# Mutating a nanobody against a bacterial DUF1818 domain-containing protein

Target sequence: MERLIKSGVGWRIGWNPHAAEYKGLIGTDDWAIELTEAELNEFCRLLAQLADTMKQLTAELMDEEKIACEAESDLLWMEVEGYPHEYSLRFILNTGRCAEGKWNASAIPGLLQAARMLKVF

Starting nanobody, numbered sequentially along the chain: QVQLVESGGGSVQAGGSLRLSCAASGRISSGYGFAWFRQAPGKERENVAVIDGTGGIKYYAESVKGRFTISRDNAKNTVYLQMNSLKPEDTAVYYCAAANPGNKFGVGASYFDYWGQGTQVTVSS

In silico complex, binder last:
């Protein structure tokens, strides 16, 4: 297994299978947060769920309506906010580390694509 | 075959809080999605919040985001709407709605199969 780092303007996501505990990395150009394998997997899963939900809502909503959708598991909380095709992302770890982060809407397409490619397989 | 009964409505001053409850009865199981809608006088009914069948995905209209929280207690077959920082514009009849399991996630009224009779919320300035 090899270390992987993907990045674009305003986002990065990484996987280091050789790390002892914090195998995952997420962040932006300016900050990054280390994640356990379970936390990274849940981040990627919930992000994909929220993106799919926003895609489904495109057919239902007026173009000028802003919305918010949330997803949560035992490990983390995520929120997307904005328009179905142009939204920001925020997350909070529910674990004792209490880390949180936010990505601007311009970062979401690349982050989502990278997160889908980093699925543990 | 599903009945929904709202409660917890009433009058409150602006800035106050209320908690609405929706008791579901009949053939209800996990997997039903729930929503709160509201209708003010002279306006069309609008979606306020949705919680999916798993309770893992929630939706909020922009006008209530950050002030209202939808939640569910599957043991009691009850859905809640916690309404904080209430404004006169929140004055409406609030309706609970439910969607059969297996439906796609949606927020429009047509996605919901069952409806309660509503509870009045009045927010005075």
């Amino acid at each position: 297994m090899e270390r992987l780092i993907k990045s674009g303007v305003g986002w990065r996501i990484g996987w280091n299978p050789h790390a002892a505990e914090y195998k995952g990395l997420i962040g932006t150009d300016d900050w990054a947060i280390e994640l356990t394998e379970a936390e990274l997997n849940e981040f990627c899963r919930l992000l994909a769920q929220l993106a799919d939900t926003m895609k489904q809502l495109t057919a239902e909503l007026m173009d000028e309506e802003k919305i918010a959708c949330e997803a949560e598991s035992d490990l983390l909380w995520m929120e997307v906010e904005g328009y179905p095709h142009e939204y920001s992302l925020r997350f909070i770890l529910n674990t004792g580390r209490c880390a949180e982060g936010k990505w601007n809407a311009s970062a979401i397409p690349g982050l989502l694509q990278a997160a889908r490619m980093l699925k543990v397989f | 075959q599903v009945q929904l009964v709202e409660s917890g409505g009433g009058s409150v001053q602006a800035g106050g809080s209320l908690r609405l409850s929706c008791a579901a009865s009949g053939r209800i199981s996990s997997g039903y999605g729930f929503a709160w809608f509201r209708q003010a006088p002279g306006k069309e009914r609008e979606n306020v919040a949705v919680i999916d069948g798993t309770g893992g995905i929630k939706y909020y209209a922009e006008s209530v985001k950050g002030r209202f929280t939808i939640s569910r207690d599957n043991a009691k077959n009850t859905v809640y709407l916690q309404m904080n920082s209430l404004k006169p514009e929140d004055t409406a009849v609030y309706y609970c709605a439910a969607a059969n399991p297996g439906n796609k996630f949606g927020v429009g009224a047509s996605y919901f199969d069952y409806w309660g009779q509503g509870t009045q919320v009045t927010v005075s300035s």

All structures and binding effects here are computed, not measured.

## Glycine 108 to tyrosine

The nanobody's Gly108, in the CDR3 loop, hydrogen-bonds through its backbone to the target's Glu60. Versus the starting design, the tyrosine mutant is predicted to bind worse and is dropped. Tyr108 lies against Glu60 and bonds to its backbone, while the nanobody's Tyr111 also gains a hydrogen bond to Glu60. These contacts do not explain the loss.

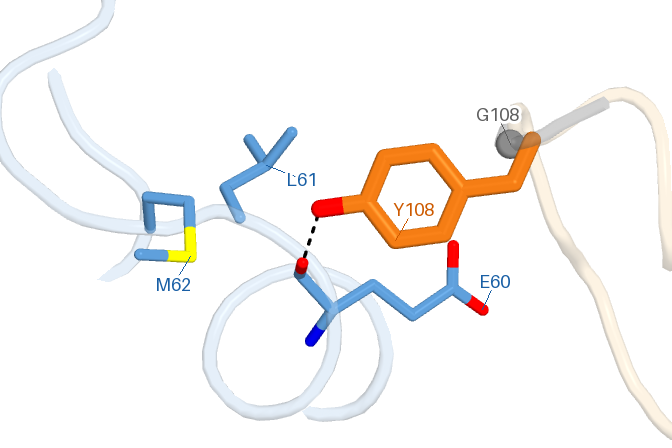
Glycine 108 to tyrosine near Glu60 and Leu61, with the old side chain gray, the new orange and target residues blue. Dashes in these pictures mark polar contacts in a single prediction; some don't hold up in repeat predictions, and the text doesn't count them.

## Tyrosine 59 to arginine

Tyr59, in CDR2, rests on the target's Leu57, Ile67 and Cys69. The model reports severely impaired binding, with no reliable placement for the mutant. This hydrophobic patch probably cannot compensate for burying a charge.

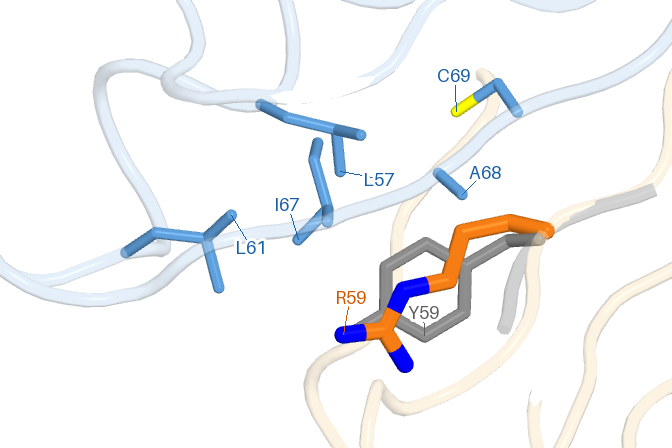
Tyrosine 59 to arginine near the target's Leu57, Ile67 and Cys69.

## Tyrosine 59 to arginine, glycine 106 to arginine, tyrosine 111 to asparagine

Tyr59 covers that patch, while Gly106 and Tyr111 of CDR3 graze the target's Glu60. With all three replaced, the nanobody plausibly binds worse in the model, and the starting design stays. Its placement is again uncertain, with Arg59 the likeliest cause.

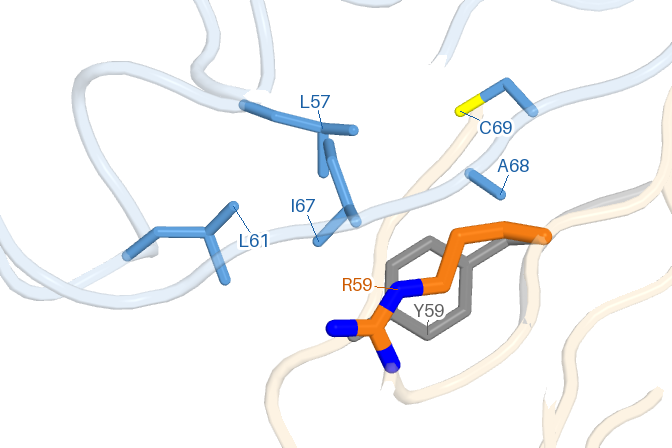
Tyrosine 59 to arginine beside the target's Leu57, Ile67 and Cys69.

## Glycine 106 to arginine

Gly106 only brushes the target's Glu60. The predicted change in binding is negligible, so glycine stays. Arg106 forms a salt bridge with Glu60, but the cost of shedding water from both charges may cancel the benefit.

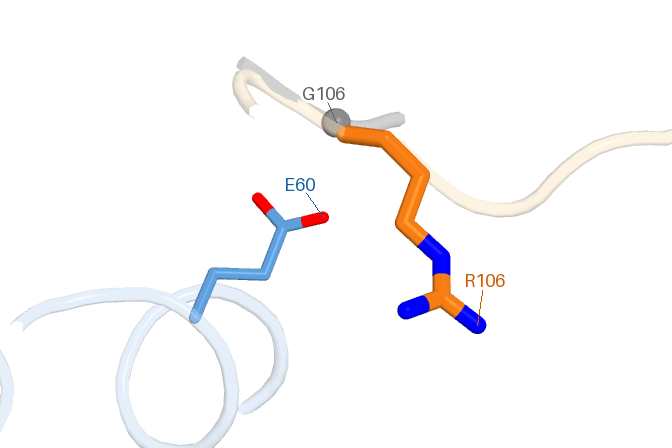
Glycine 106 to arginine beside the target's Glu60.

## Tyrosine 59 to phenylalanine, phenylalanine 105 to tyrosine, valine 107 to tryptophan

Tyr59 shares the target's Leu57 with two CDR3 residues: Phe105, which also touches Thr53, and Val107, which also touches Leu61 and bonds through its backbone to Glu60. The computed outcome is a loss. Phe59 adds contact with Thr53, but Tyr105 and Trp107 both leave Leu57, and the backbone bond disappears. The larger rings may displace the loop, though no single mutation can be blamed.

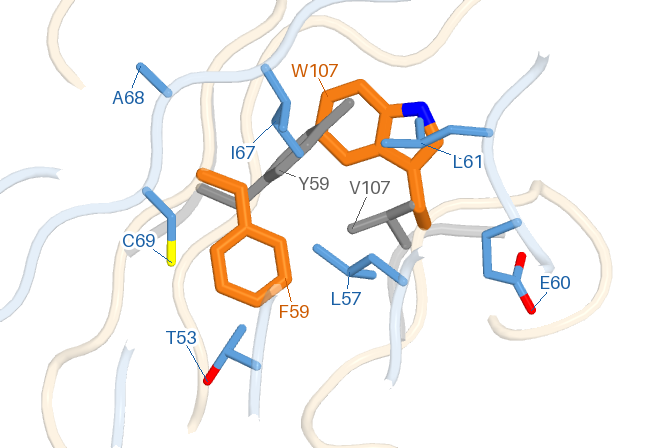
Tyrosine 59 to phenylalanine and valine 107 to tryptophan near the target's Leu57, Glu60 and Ile67.

## Isoleucine 57 to valine, phenylalanine 105 to leucine, glycine 108 to tyrosine

The nanobody's Ile57, in CDR2, skims the target's Gln49, Leu50, Thr53, Glu70 and Ala71. Phe105 meets Thr53 and Leu57, and Gly108 bonds to Glu60. Versus the best design so far, this mutant is predicted to bind far worse. No dependable complex emerges, and Tyr108, unfavorable alone, may be partly responsible.

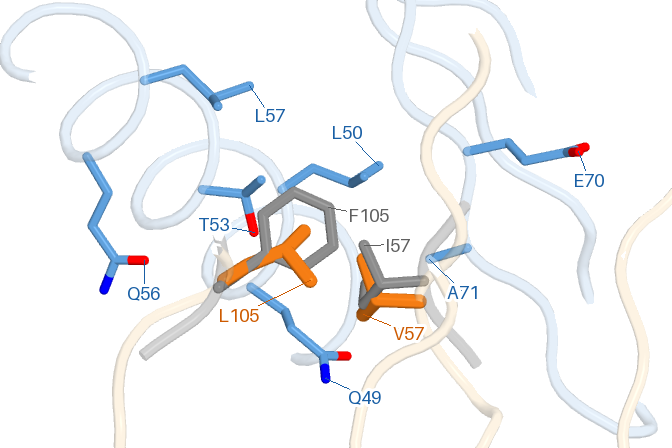
Phenylalanine 105 to leucine and isoleucine 57 to valine near the target's Gln49, Thr53 and Leu57.

## Tyrosine 59 to valine

Tyr59 spans the target's helical Leu57 and its strand residues Ile67 and Cys69. The model reports improved binding, and valine is carried forward. Val59 gives up Leu57 but keeps Ile67 and Cys69. A compact, beta-branched side chain may fit better here and favor the extended backbone with which its neighbors pair with the target's strand.

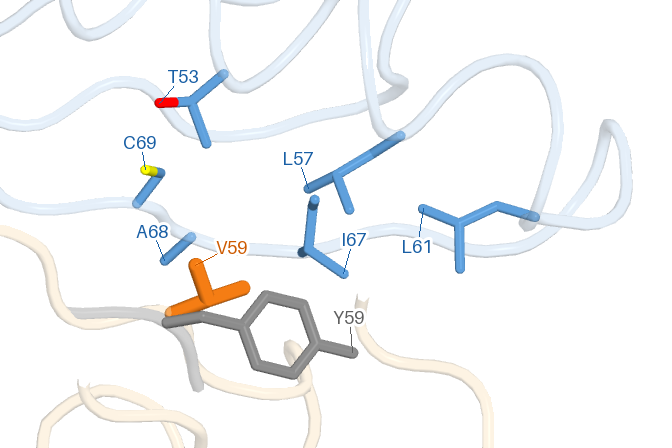
Tyrosine 59 to valine near the target's Leu57, Ile67 and Cys69.

## Isoleucine 57 to glutamine, valine 59 to phenylalanine, valine 107 to lysine

Ile57 now touches the target's Gln49 and Ala71, Val59 touches Ile67 and Cys69, and Val107 meets Leu57 and Glu60. With these mutations, the modelled nanobody plausibly binds far worse, and its position is unresolved. Restoring a ring at 59 or bringing a charge near the target's leucines could each contribute.

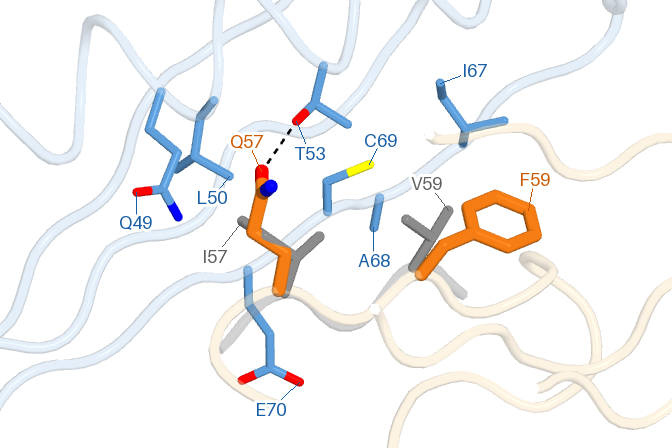
Isoleucine 57 to glutamine and valine 59 to phenylalanine near the target's Gln49, Ile67 and Cys69.

## Valine 59 to threonine

Val59 sits against the target's Ile67 and Cys69. The predicted change in binding is an increase, and threonine is retained. Thr59 keeps the branched shape and the same partners. Its hydroxyl makes no evident bond to the target, leaving the gain unexplained.

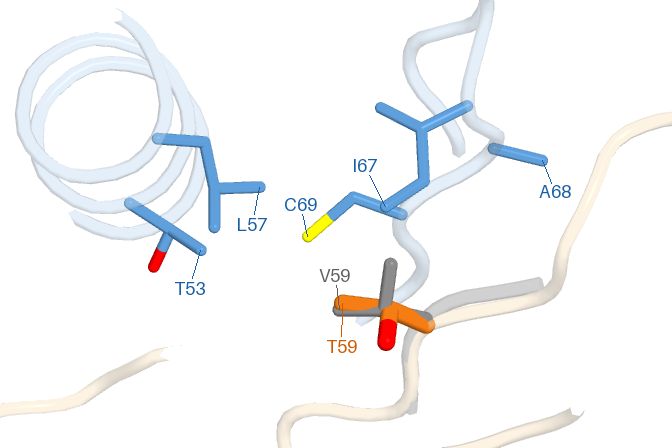
Valine 59 to threonine near the target's Ile67 and Cys69.

## Glycine 55 to asparagine, glycine 108 to serine, tyrosine 111 to asparagine

Gly55, in CDR2, has no lasting target contact. Gly108 bonds to the target's Glu60, and Tyr111 leans on it. The computed outcome is a gain, and all three mutations are kept. Ser108 preserves the backbone bond, Asn111 hydrogen-bonds to Glu60, and Asn55 grazes Gln49. The nanobody's Ile57 also settles against Leu50 and Thr53. Small polar groups probably suit the glutamate, but the credit cannot be divided.

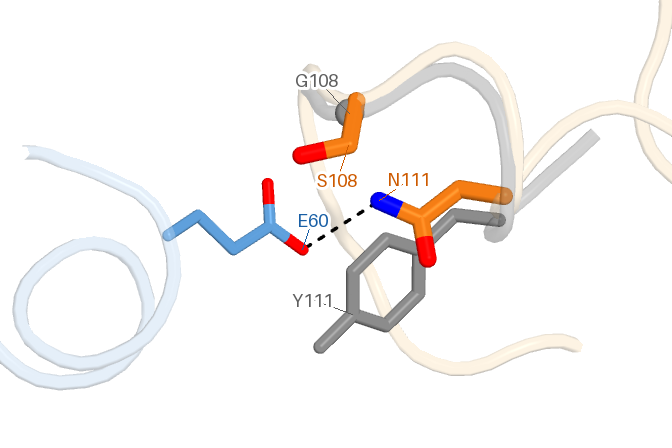
Glycine 108 to serine and tyrosine 111 to asparagine around the target's Glu60.

## Proline 101 to serine, phenylalanine 105 to methionine, glycine 106 to arginine

In CDR3, Pro101 makes no steady contact, Phe105 covers the target's Thr53 and Leu57, and Gly106 skims Glu60. Versus the best design so far, the mutant is predicted to bind better and replaces it. Met105 keeps both partners and adds a backbone hydrogen bond to Gln56, while Arg106 forms a salt bridge with Glu60. Ser101 stays clear, and the nanobody's Ile57 releases Leu50 and Thr53. Arginine alone was neutral earlier, so methionine may matter more, although this mutant cannot show that.

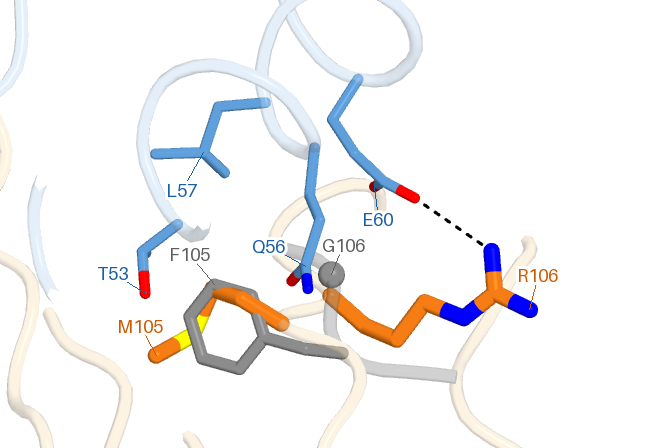
Phenylalanine 105 to methionine and glycine 106 to arginine near the target's Thr53, Leu57 and Glu60.

## Lysine 58 to isoleucine, methionine 105 to phenylalanine, valine 107 to glutamine

Lys58, in CDR2, lies along the target's Glu70, their backbones hydrogen-bonded. Met105 and Val107 grip the helix from Thr53 to Leu61. The model reports severely impaired binding and cannot place the mutant with confidence. Disturbing the strand and helix contacts together may leave too little support.

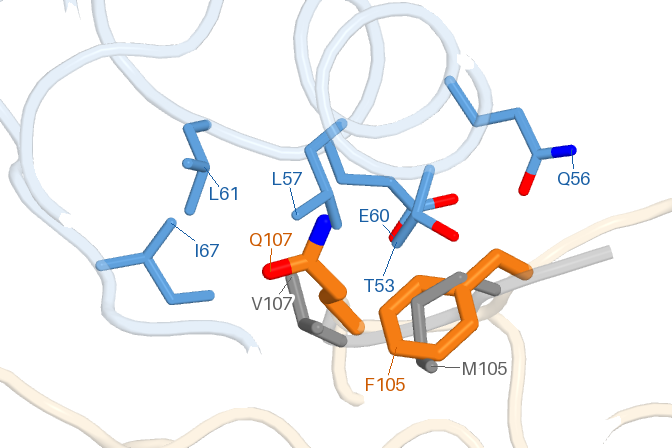
Methionine 105 to phenylalanine and valine 107 to glutamine, superimposed on the earlier complex, near the target's Leu57 and Glu60.

## Threonine 59 to tyrosine, serine 101 to leucine, methionine 105 to isoleucine

Thr59 touches the target's Ile67 and Cys69, Ser101 has no steady partner, and Met105 meets Thr53, Gln56 and Leu57. So mutated, the nanobody plausibly binds far worse in the model. Tyr59 regains Leu57 and Leu101 remains unengaged, but Ile105 lacks the bond to Gln56, and Asn111 loses its bond to Glu60. Undoing the gains at 59 probably contributes.

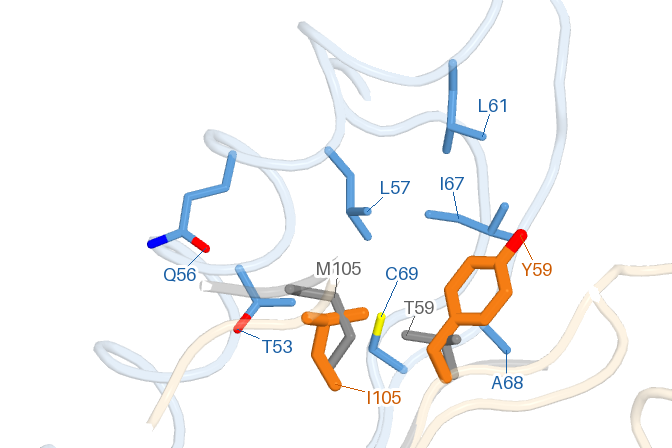
Threonine 59 to tyrosine and methionine 105 to isoleucine near the target's Gln56, Leu57 and Ile67.

## Asparagine 55 to alanine

Asn55 just reaches the target's Gln49. The predicted change in binding is negligible, and asparagine stays. Ala55 makes the same glancing contact, suggesting that the amide contributes little.

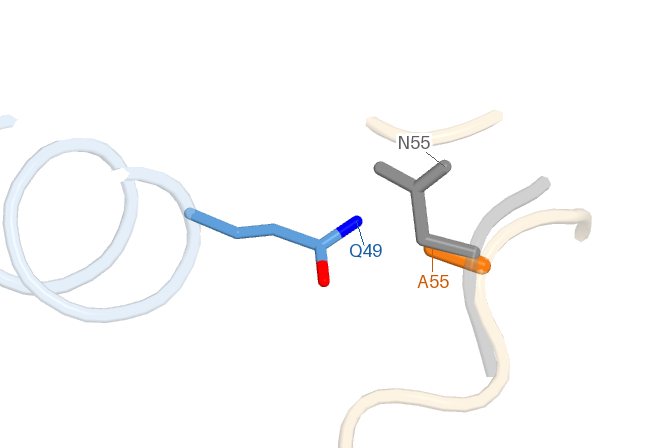
Asparagine 55 to alanine near the target's Gln49.

## Isoleucine 57 to valine, valine 107 to proline, serine 108 to asparagine

Ile57 rests on the target's Gln49. Val107 touches Leu57, Glu60 and Leu61 and, like Ser108, bonds through its backbone to Glu60. The computed outcome is a large loss. Val57 adds Leu50, but both backbone bonds vanish, Pro107 leaves Leu61, and Met105 loses Gln56 and Leu57. Proline has no amide hydrogen to donate, making it a likely, though unproven, cause.

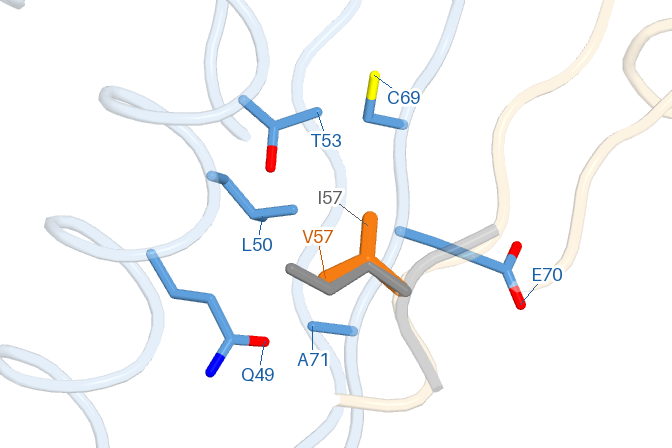
Isoleucine 57 to valine near the target's Gln49 and Leu50.

## Methionine 105 to phenylalanine

Met105 lies on the target's Thr53 and Leu57, its backbone bonded to Gln56. Versus the best design so far, this mutant is predicted to bind worse, so methionine stays. Phe105 keeps those contacts, while Ile57 gains the target's Leu50 and Ser108 another bond to Glu60. The contacts do not account for the loss, but flexible methionine may follow the helix surface better than a rigid ring.

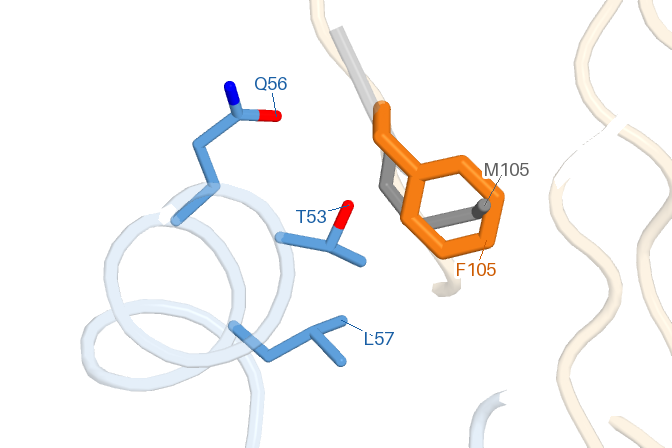
Methionine 105 to phenylalanine near the target's Thr53, Gln56 and Leu57.

## Isoleucine 57 to glutamine, threonine 59 to valine, lysine 104 to asparagine

Ile57 touches the target's Gln49, Thr59 touches Ile67 and Cys69, and Lys104 of CDR3 grazes Gln56. The model reports severely impaired binding. Yet Gln57 hydrogen-bonds to Gln49 and Thr53 and reaches Leu50 and Cys69, while Val59 and Asn104 keep the previous partners. Valine reverses an earlier gain, and partly burying glutamine may cost more than its bonds repay.

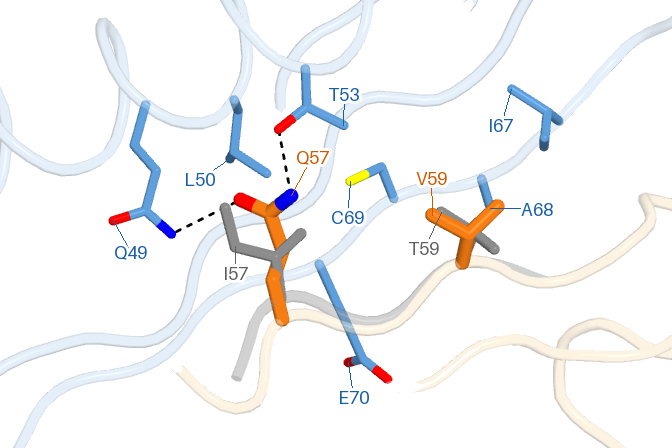
Isoleucine 57 to glutamine and threonine 59 to valine near the target's Gln49, Thr53 and Cys69.

## Glycine 31 to threonine

Gly31, in CDR1, has no stable contact with the target. With threonine there, the modelled nanobody plausibly binds about the same, and glycine stays. Thr31 also remains outside the interface, which probably explains the indifference.

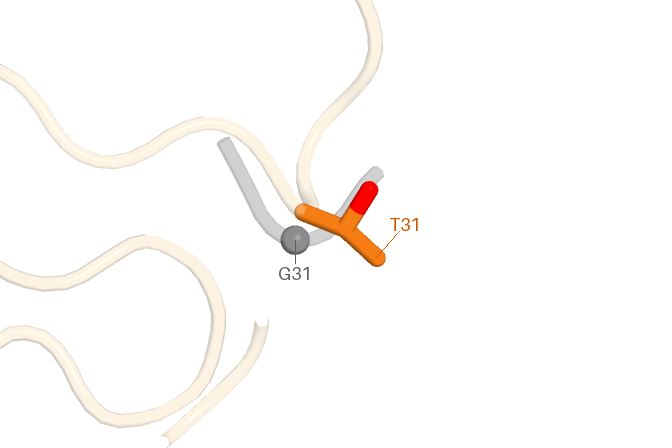
Glycine 31 to threonine, with no target residue close enough to draw.

## The resulting design

The best design carries Asn55, Thr59, Ser101, Met105, Arg106, Ser108 and Asn111. Its interface is confidently modelled, and it is predicted to bind far better than the starting nanobody.

Final sequence: QVQLVESGGGSVQAGGSLRLSCAASGRISSGYGFAWFRQAPGKERENVAVIDGTNGIKTYAESVKGRFTISRDNAKNTVYLQMNSLKPEDTAVYYCAAANSGNKMRVSASNFDYWGQGTQVTVSS

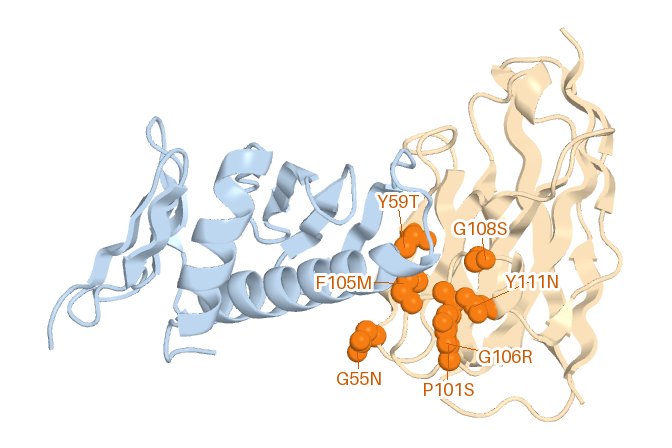
The whole complex, with the target pale blue, the nanobody pale orange and the changed side chains as orange spheres.

## What the target wants from a binder

The predictions favor a nanobody that holds both a strand and a helix of the target. Along the strand, its Lys58 and Tyr60 pair backbones with the target's Glu70 and Ala68. Between them, position 59 does best with a small branched side chain against Ile67 and Cys69: threonine first, then valine. The framework's Lys65 forms salt bridges with the target's Glu79 and Glu81, though its contribution is untested.

On the helix, the predictions favor methionine over phenylalanine at 105, against the target's Thr53 and Leu57. The target's Glu60 accepts backbone hydrogen bonds from Val107 and Ser108, with Asn111 and Arg106 as further polar partners, although the arginine brings no gain alone. Val107 and the nanobody's Ile57 are best retained, since every mutant replacing either fares worse, albeit always alongside other mutations.

The predictions argue against arginine or an aromatic ring at 59, tyrosine at 108, and changes that break the backbone bonds to Glu60. Added contacts alone are a poor guide, as several mutants gain them and still lose predicted affinity.